# Reading a Binder Interface One Change at a Time

The binder in this handout covers a helical face of its target, a patch where greasy side chains lie among many charged ones, with an exposed tryptophan in a loop at one end. The target is a helix-turn-helix DNA binding domain protein from Streptosporangiaceae. The binder is a minibinder of 71 residues, and two long helices do most of its work.

Each effect comes from comparing how a structure prediction model scores the interface, and the structures are predicted too; nothing here is measured.

Target sequence: MTTGNLVAKLRAHRAAKERLDQARLELDEEIARVVDNGEWQIIDVAEVTGWSRETIRAIVKSVHERQSGVSTESAT

Starting binder sequence: SAEEEVEEAIDEVEAAIKLFKSFLATFPPGRGSDDDDDDDDDLIRETLRIIARRLRKAFEKALDILEKLLS

This is the structural model for those sequences.
Amino acid sequence: MTTGNLVAKLRAHRAAKERLDQARLELDEEIARVVDNGEWQIIDVAEVTGWSRETIRAIVKSVHERQSGVSTESAT
Amino acid sequence: SAEEEVEEAIDEVEAAIKLFKSFLATFPPGRGSDDDDDDDDDLIRETLRIIARRLRKAFEKALDILEKLLS
Repeated sequence: MTTGNLVAKLRAHRAAKERLDQARLELDEEIARVVDNGEWQIIDVAEVTGWSRETIRAIVKSVHERQSGVSTESAT
Repeated sequence: SAEEEVEEAIDEVEAAIKLFKSFLATFPPGRGSDDDDDDDDDLIRETLRIIARRLRKAFEKALDILEKLLS
């Protein structure tokens, strides 16, 4: 394996991860939007996705934190 | 190749998310009690469950391939 092959693998990994992260962000934002607007309740979103209500609640919270842009201090 | 597999998996994720978002936004559960028919809601919910299951599998596949690219 050459150094050029390693660099190509790292570049491919970063590009793919960025696309995957962006796709997940778009999903999370839509979930939060429909919950915030009252169109869907958390229990209903959890039911159709197969995720827990706690997961849906955490998704909505993370979207709100990102939109407010205030709390970046604590990761614990 | 691994790069082609990653691209296909991510294409599947992006397509499934787009479809899921469209259904979620277009078909909110109704509470029109007198004139609504539960059969349509059941079909929409079942369709969403199918899309969500495919999305979860596509995510897991994409993450697995990403991990293999680094190993």

In the starting model, binder helix 1 lays Ile10, Val13, Ile17, Phe20 and Leu24 along the target, from Ala16 to Trp40. Helix 2 adds Leu48, Ala52, Phe59, Leu66, Leu69 and Leu70. Charged binder residues sit around them: Asp11 and Glu14 pair with target Arg19, while Arg45 and Arg49 face target Asp44 and Glu47.

In each round, changes are made to the parent sequence, the best design so far. Cover the result and guess first.

## Round 1: Pro29Tyr and Leu69Glu

Explain what Pro29Tyr, in the loop, and Leu69Glu, near the end of helix 2, do to the binding of the binder.

Result: Together they are predicted to impair binding, and the parent sequence stays as it was.

Pro29 packs against target Trp40. Tyr29 loses that packing and instead forms a backbone-to-backbone hydrogen bond with Glu39. Leu69 rests on target His13, which Glu69 only grazes. Elsewhere, Phe20 loses Thr49, and Leu24 loses its backbone hydrogen bond to Trp40. A likely reason is that a charged glutamate cannot replace leucine's greasy packing, though the pair does not show which change costs more.

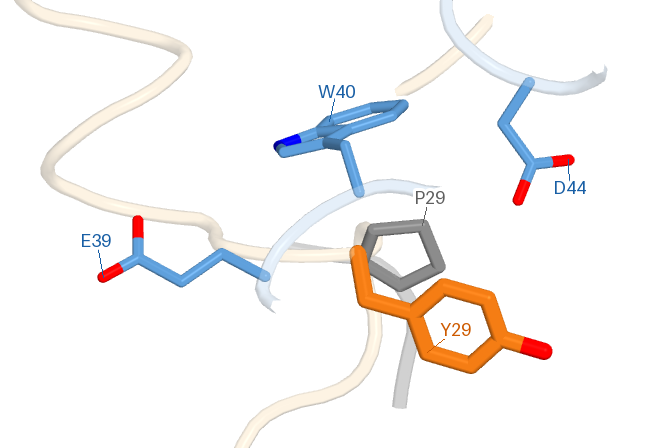
Close-up of Pro29Tyr, with the old side chain in gray, the new one in orange and target residues Glu39, Trp40 and Asp44 in blue. Only one of the repeated predictions is pictured each time, with dashes for its possible hydrogen bonds; some don't hold up in repeat predictions, and the text doesn't count them.

## Round 2: Leu24Phe and Phe59Ile

Up, down or flat: predicted binding after Leu24Phe in helix 1 and Phe59Ile in helix 2?

Result: Down. The parent sequence is kept.

Phe24 still packs on target Val34 and Trp40 and adds Glu30, but the backbone hydrogen bond from position 24 to Trp40 is gone. Phe59 packs on target Leu20 and Arg24; Ile59 holds neither steadily. The smaller isoleucine probably gives up surface that phenylalanine covers, but the two changes are not separated.

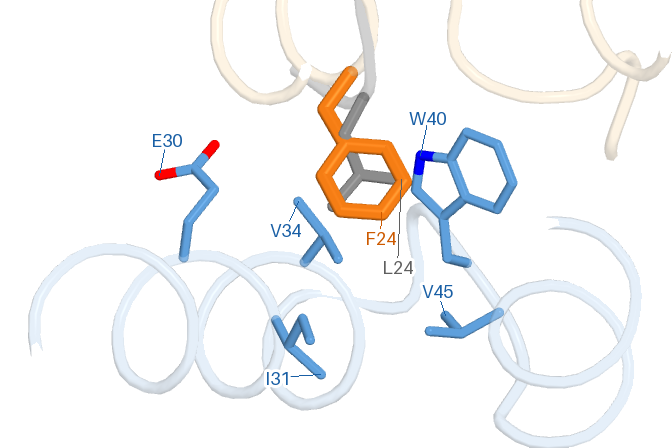
Close-up of Leu24Phe, with target residues Glu30, Ile31, Val34, Trp40 and Val45.

## Round 3: Ile10Val

True or false: compared with the parent sequence, Ile10Val in helix 1 changes predicted binding to the target very little.

Result: False; predicted binding improves. Val10 is carried forward.

Ile10 packs on target Ala16 and Arg19. Val10 keeps both and also reaches Leu20, while binder Leu63 lets go of Leu20. The change stands alone, so the gain belongs to it. Perhaps the slightly smaller side chain, still nonpolar, settles better here.

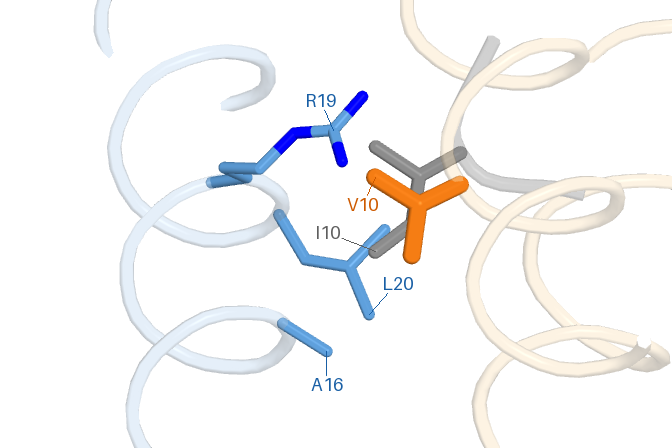
Close-up of Ile10Val, with target residues Ala16, Arg19 and Leu20.

## Round 4: Ile17Asp and Arg56Phe

Summarise the predicted binding consequence of the variant with Ile17Asp in helix 1 and Arg56Phe in helix 2.

Result: Strongly reduced binding. Neither change is kept.

In the parent sequence, Ile17 packs on target Ala23 and Leu27, while Arg56 only brushes Thr49 and Gly50. The variant cannot be placed reliably on the target, so its new contacts are unknown. Putting a negative charge against alanine and leucine is a plausible cause, but Arg56Phe may contribute.

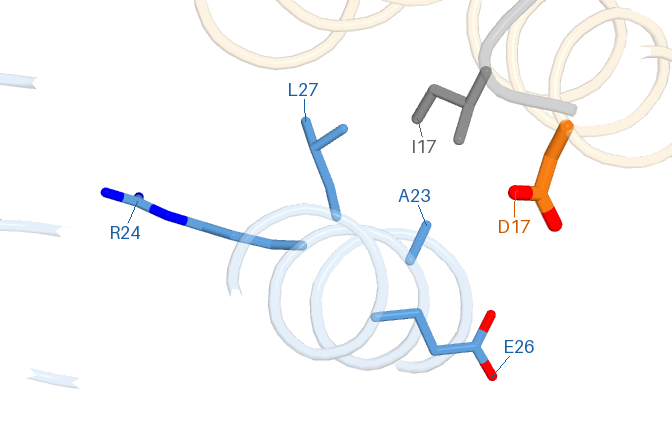
Close-up of Ile17Asp, with target residues Ala23, Arg24, Glu26 and Leu27.

## Round 5: Val13Trp and Arg31Leu

Explain what Val13Trp in helix 1 and Arg31Leu in the loop do to the binding of the binder.

Result: They are predicted to impair it severely. The parent sequence is unchanged.

Val13 packs on target Leu20, and Arg31 makes a salt bridge with target Asp44. The model gives no trustworthy position for either replacement. Tryptophan may be too large for the space valine fills; leucine, being uncharged, cannot keep the salt bridge. Either could matter.

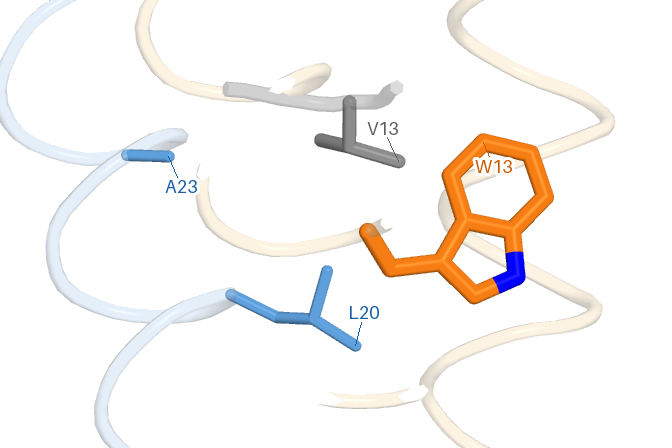
Close-up of Val13Trp, laid onto the earlier design's pose, with target residues Leu20 and Ala23.

## Round 6: Glu3Asp and Leu48Glu

Up, down or flat: predicted binding after Glu3Asp in helix 1 and Leu48Glu in helix 2?

Result: Down, by a large margin. The parent sequence stays.

Leu48 packs on target Trp40 and Val48. Glu48 keeps Val48 but loses Trp40, and its negative charge lies close to that of target Glu47. Nearby, Arg49 loses its salt bridge with Glu47. Asp3 gains packing on target Lys9, and Phe59 and Leu63 pick up contacts too, yet the total still falls. Repulsion between like charges is a reasonable suspect.

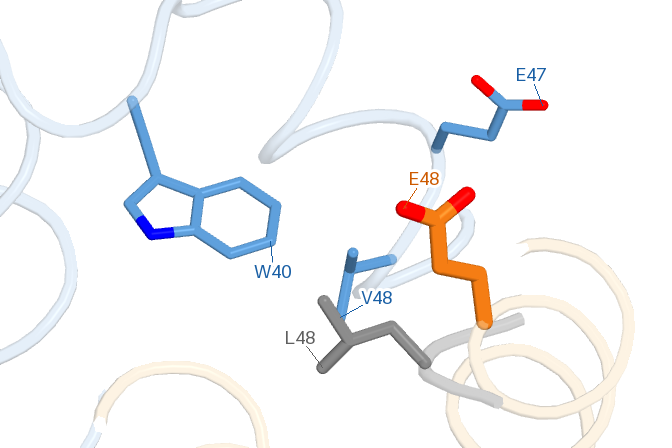
Close-up of Leu48Glu, with target residues Trp40, Glu47 and Val48.

## Round 7: Arg31Val and Arg49Glu

True or false: compared with the parent sequence, Arg31Val in the loop and Arg49Glu in helix 2 change predicted binding very little.

Result: False; predicted binding deteriorates sharply. Both changes are dropped.

Arg31 loses its salt bridge with target Asp44, and Val31 finds no lasting partner. Glu49 still packs on target Val48 but gives up the salt bridge Arg49 makes with target Glu47. Arg45 also loses its bridge to Asp44. The likely theme is that this acidic edge of the target favors positive charge, though the two positions were changed together.

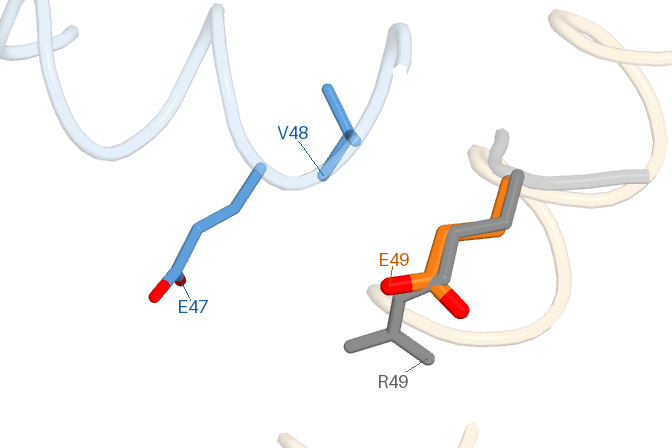
Close-up of Arg49Glu, with target residues Glu47 and Val48.

## Round 8: Lys21Ser and Leu66Glu

Summarise the predicted binding consequence of the variant with Lys21Ser in helix 1 and Leu66Glu in helix 2.

Result: Greatly reduced binding. The parent sequence holds.

Lys21 packs on target Glu26, Leu27 and Glu30 and makes a salt bridge with Glu26. Leu66 packs on target His13, Ala16 and Lys17. The variant's own placement is too uncertain to read. Serine is short and uncharged, and glutamate is poorly suited to greasy packing, so both changes are credible causes.

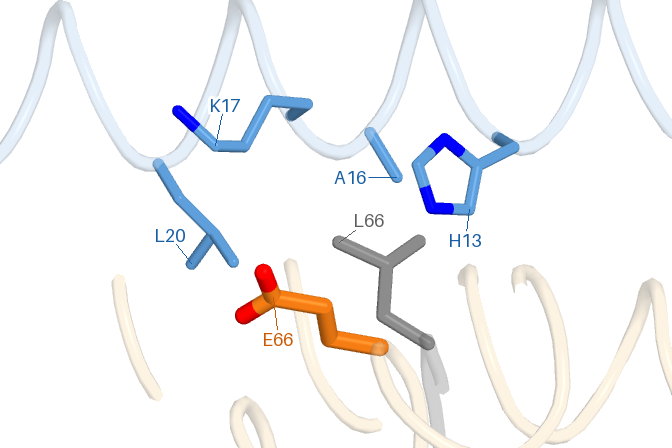
Close-up of Leu66Glu, laid onto the earlier design's pose, with target residues His13, Ala16, Lys17 and Leu20.

## Round 9: Glu7Thr and Leu48Asn

Explain what Glu7Thr in helix 1 and Leu48Asn in helix 2 do to the binding of the binder.

Result: They are predicted to weaken it greatly, so neither is adopted.

Glu7 has a salt bridge with target Arg19; Thr7 hardly meets it. Asn48, like Glu48 earlier, keeps target Val48 but loses Trp40. Arg45 also loses its salt bridges with target Asp44 and Glu47. Polar asparagine is probably a poor match for tryptophan's broad, greasy surface, but the lost charge pairs may count as well.

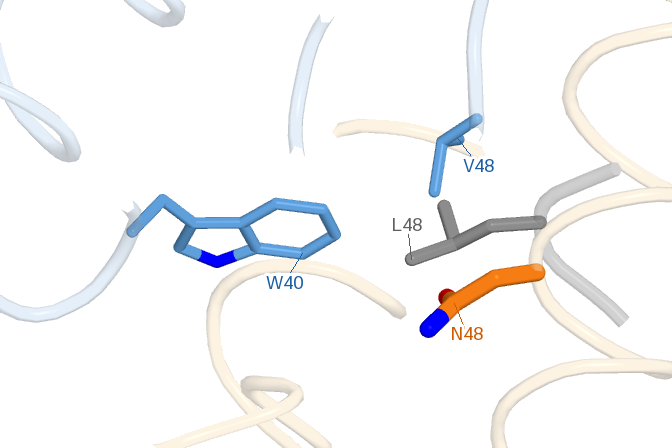
Close-up of Leu48Asn, with target residues Trp40 and Val48.

## Round 10: Pro28Gly and Arg45Lys

Up, down or flat: predicted binding after Pro28Gly in the loop and Arg45Lys in helix 2?

Result: Down. The parent sequence remains.

Lys45 keeps everything Arg45 has: salt bridges with target Asp44 and Glu47, and packing on Val48. Pro28 packs on target Glu39, whereas Gly28 makes only faint contact there. Glycine has no side chain to pack, which makes position 28 the likelier source of the loss, though not a proven one.

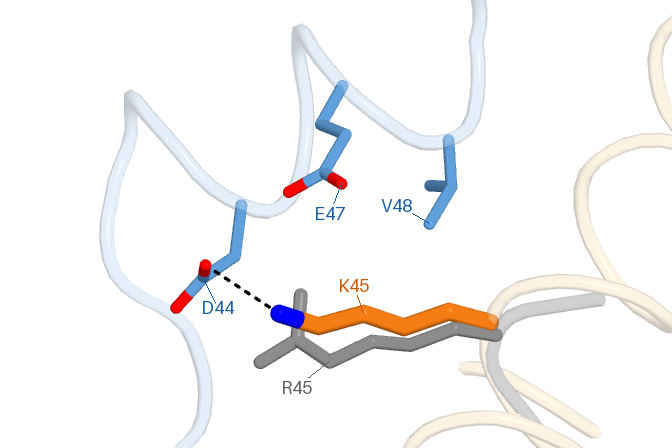
Close-up of Arg45Lys, with target residues Asp44, Glu47 and Val48.

## Round 11: Ala25Gly and Asp42Ala

True or false: compared with the parent sequence, Ala25Gly in helix 1 and Asp42Ala at the start of helix 2 change predicted binding very little.

Result: False; predicted binding improves. Gly25 and Ala42 both join the parent sequence.

Ala25 sits at the rim, lightly touching target Glu30, Arg33 and Glu39; Gly25 does the same and also brushes Val34. Position 42 has no steady target contact before or after. These contacts do not explain the gain, and the credit cannot be divided.

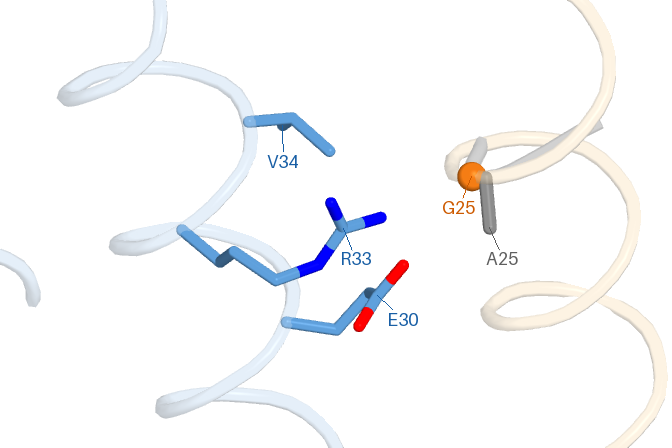
Close-up of Ala25Gly, with target residues Glu30, Arg33 and Val34.

## Round 12: Ile17Trp and Arg49Asp

Summarise the predicted binding consequence of the variant with Ile17Trp in helix 1 and Arg49Asp in helix 2.

Result: Much reduced binding. The parent sequence is retained.

Ile17 packs on target Ala23 and Leu27, and Arg49 packs on Val48. Neither new side chain gets a dependable position. Tryptophan is nonpolar, as isoleucine is, but much larger, so size may be the trouble at 17. Arg49Asp, which reverses a charge near target Glu47, could be equally to blame.

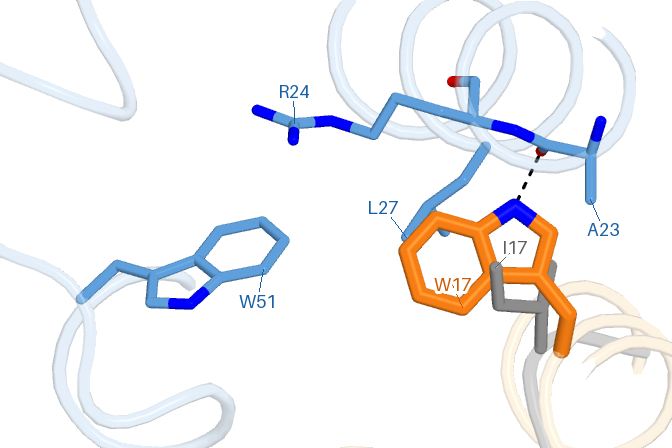
Close-up of Ile17Trp, with target residues Ala23, Arg24, Leu27 and Trp51.

## Round 13: Ala52Gly

Explain what Ala52Gly in helix 2 does to the binding of the binder.

Result: It is predicted to impair binding badly. Ala52 stays.

Ala52 packs on target Thr49, while Gly52 just skims Val48 and Thr49. Phe20 gains packing on Val48 as Arg45 loses it. With no other change in play, the drop belongs to this one. Losing alanine's small side chain probably leaves the contact underfilled.

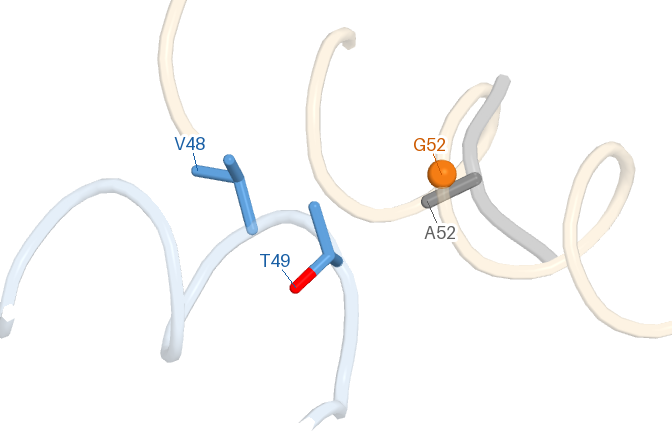
Close-up of Ala52Gly, with target residues Val48 and Thr49.

## Round 14: Ile65Leu and Ser71Gln

Up, down or flat: predicted binding after Ile65Leu in helix 2 and Ser71Gln at the chain's end?

Result: Up. Leu65 and Gln71 enter the parent sequence.

Neither position has a steady target contact, before or after. The one recorded gain is next door, where Leu70 now packs on target Lys9. That is thin evidence for a cause, and the two changes cannot be told apart.

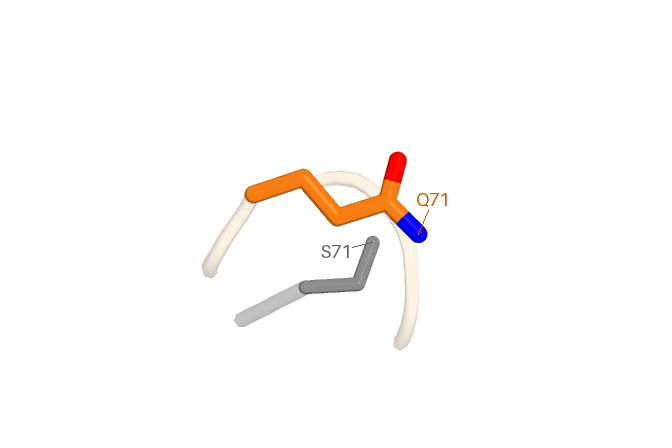
Close-up of Ser71Gln, with no target residue close enough to be drawn.

## Round 15: Val13Ile and Lys21Arg

True or false: compared with the parent sequence, Val13Ile and Lys21Arg, both in helix 1, change predicted binding very little.

Result: False; predicted binding deteriorates by a wide margin. Val13 and Lys21 stay.

Ile13 still packs on target Leu20. Arg21 swaps Lys21's salt bridge with target Glu26 for one with Glu30, and loses packing on Glu26 and Leu27. Leu24 also loses Ile31, and Leu70 loses Lys9. Keeping the positive charge at 21 is evidently not enough to rescue the pair; the contacts do not settle which change does the harm.

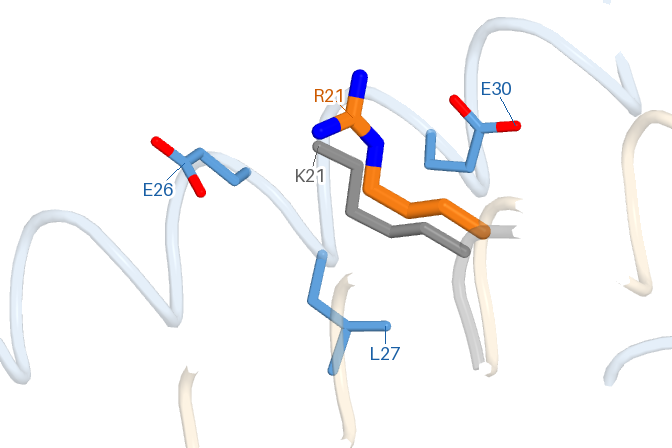
Close-up of Lys21Arg, with target residues Glu26, Leu27 and Glu30.

## Round 16: Asp11Ser and Gly32Lys

Summarise the predicted binding consequence of the variant with Asp11Ser in helix 1 and Gly32Lys in the loop.

Result: Binding essentially unaltered. The parent sequence is not replaced.

Asp11 makes a salt bridge with target Arg19; Ser11 makes a hydrogen bond to the same residue. Position 32 has no steady target contact either way. A polar partner for Arg19 may be nearly enough here.

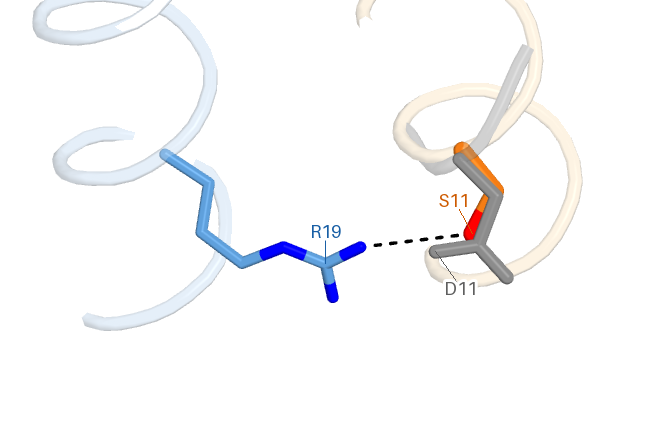
Close-up of Asp11Ser, with target residue Arg19.

## The best design

The best design carries Ile10Val, Ala25Gly, Asp42Ala, Ile65Leu and Ser71Gln, and is predicted to bind far better than the start.

Final binder sequence: SAEEEVEEAVDEVEAAIKLFKSFLGTFPPGRGSDDDDDDDDALIRETLRIIARRLRKAFEKALDLLEKLLQ

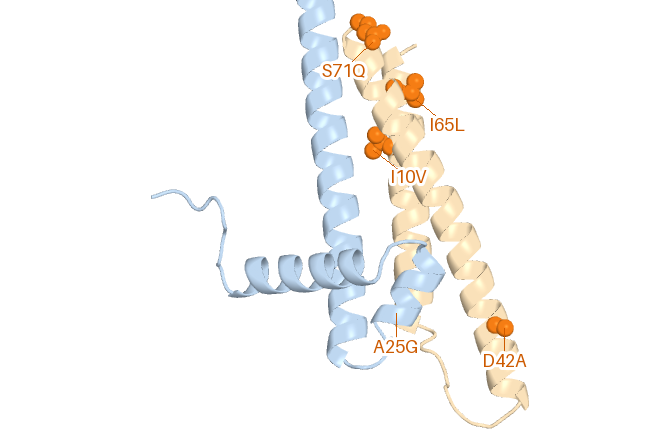
The whole final complex, with the target in pale blue, the binder in pale orange and the side chains that differ from the start as orange spheres.

## What this target wants from a binder

The predictions favor a nonpolar stripe on helix 1. Valine suits position 10, the clearest gain because it was tested alone. Position 13 favors valine over tryptophan or isoleucine, and position 17 favors isoleucine over aspartate or tryptophan, though every one of those tests included a second change.

On helix 2, leucine is favored at 48, where it meets target Trp40, and at 66 and 69 near His13; polar or charged replacements coincide with losses. Ala52 needs its small side chain, as a test on its own shows. Phe59 and the loop prolines 28 and 29 also look worth keeping, with less certainty.

Around target Asp44 and Glu47, the predictions favor positive charge at 31, 45 and 49, and acidic residues at 49 fare badly. Lys21 seems to suit Glu26. Facing Arg19, acidic residues fit, but serine at 11 appears tolerable.

Avoid, then, charge within the greasy stripe, oversized side chains at 13 and 17, and negative charge beside Glu47. Positions with little or no target contact, such as 25, 42, 65 and 71, can still matter, for reasons the contacts do not reveal.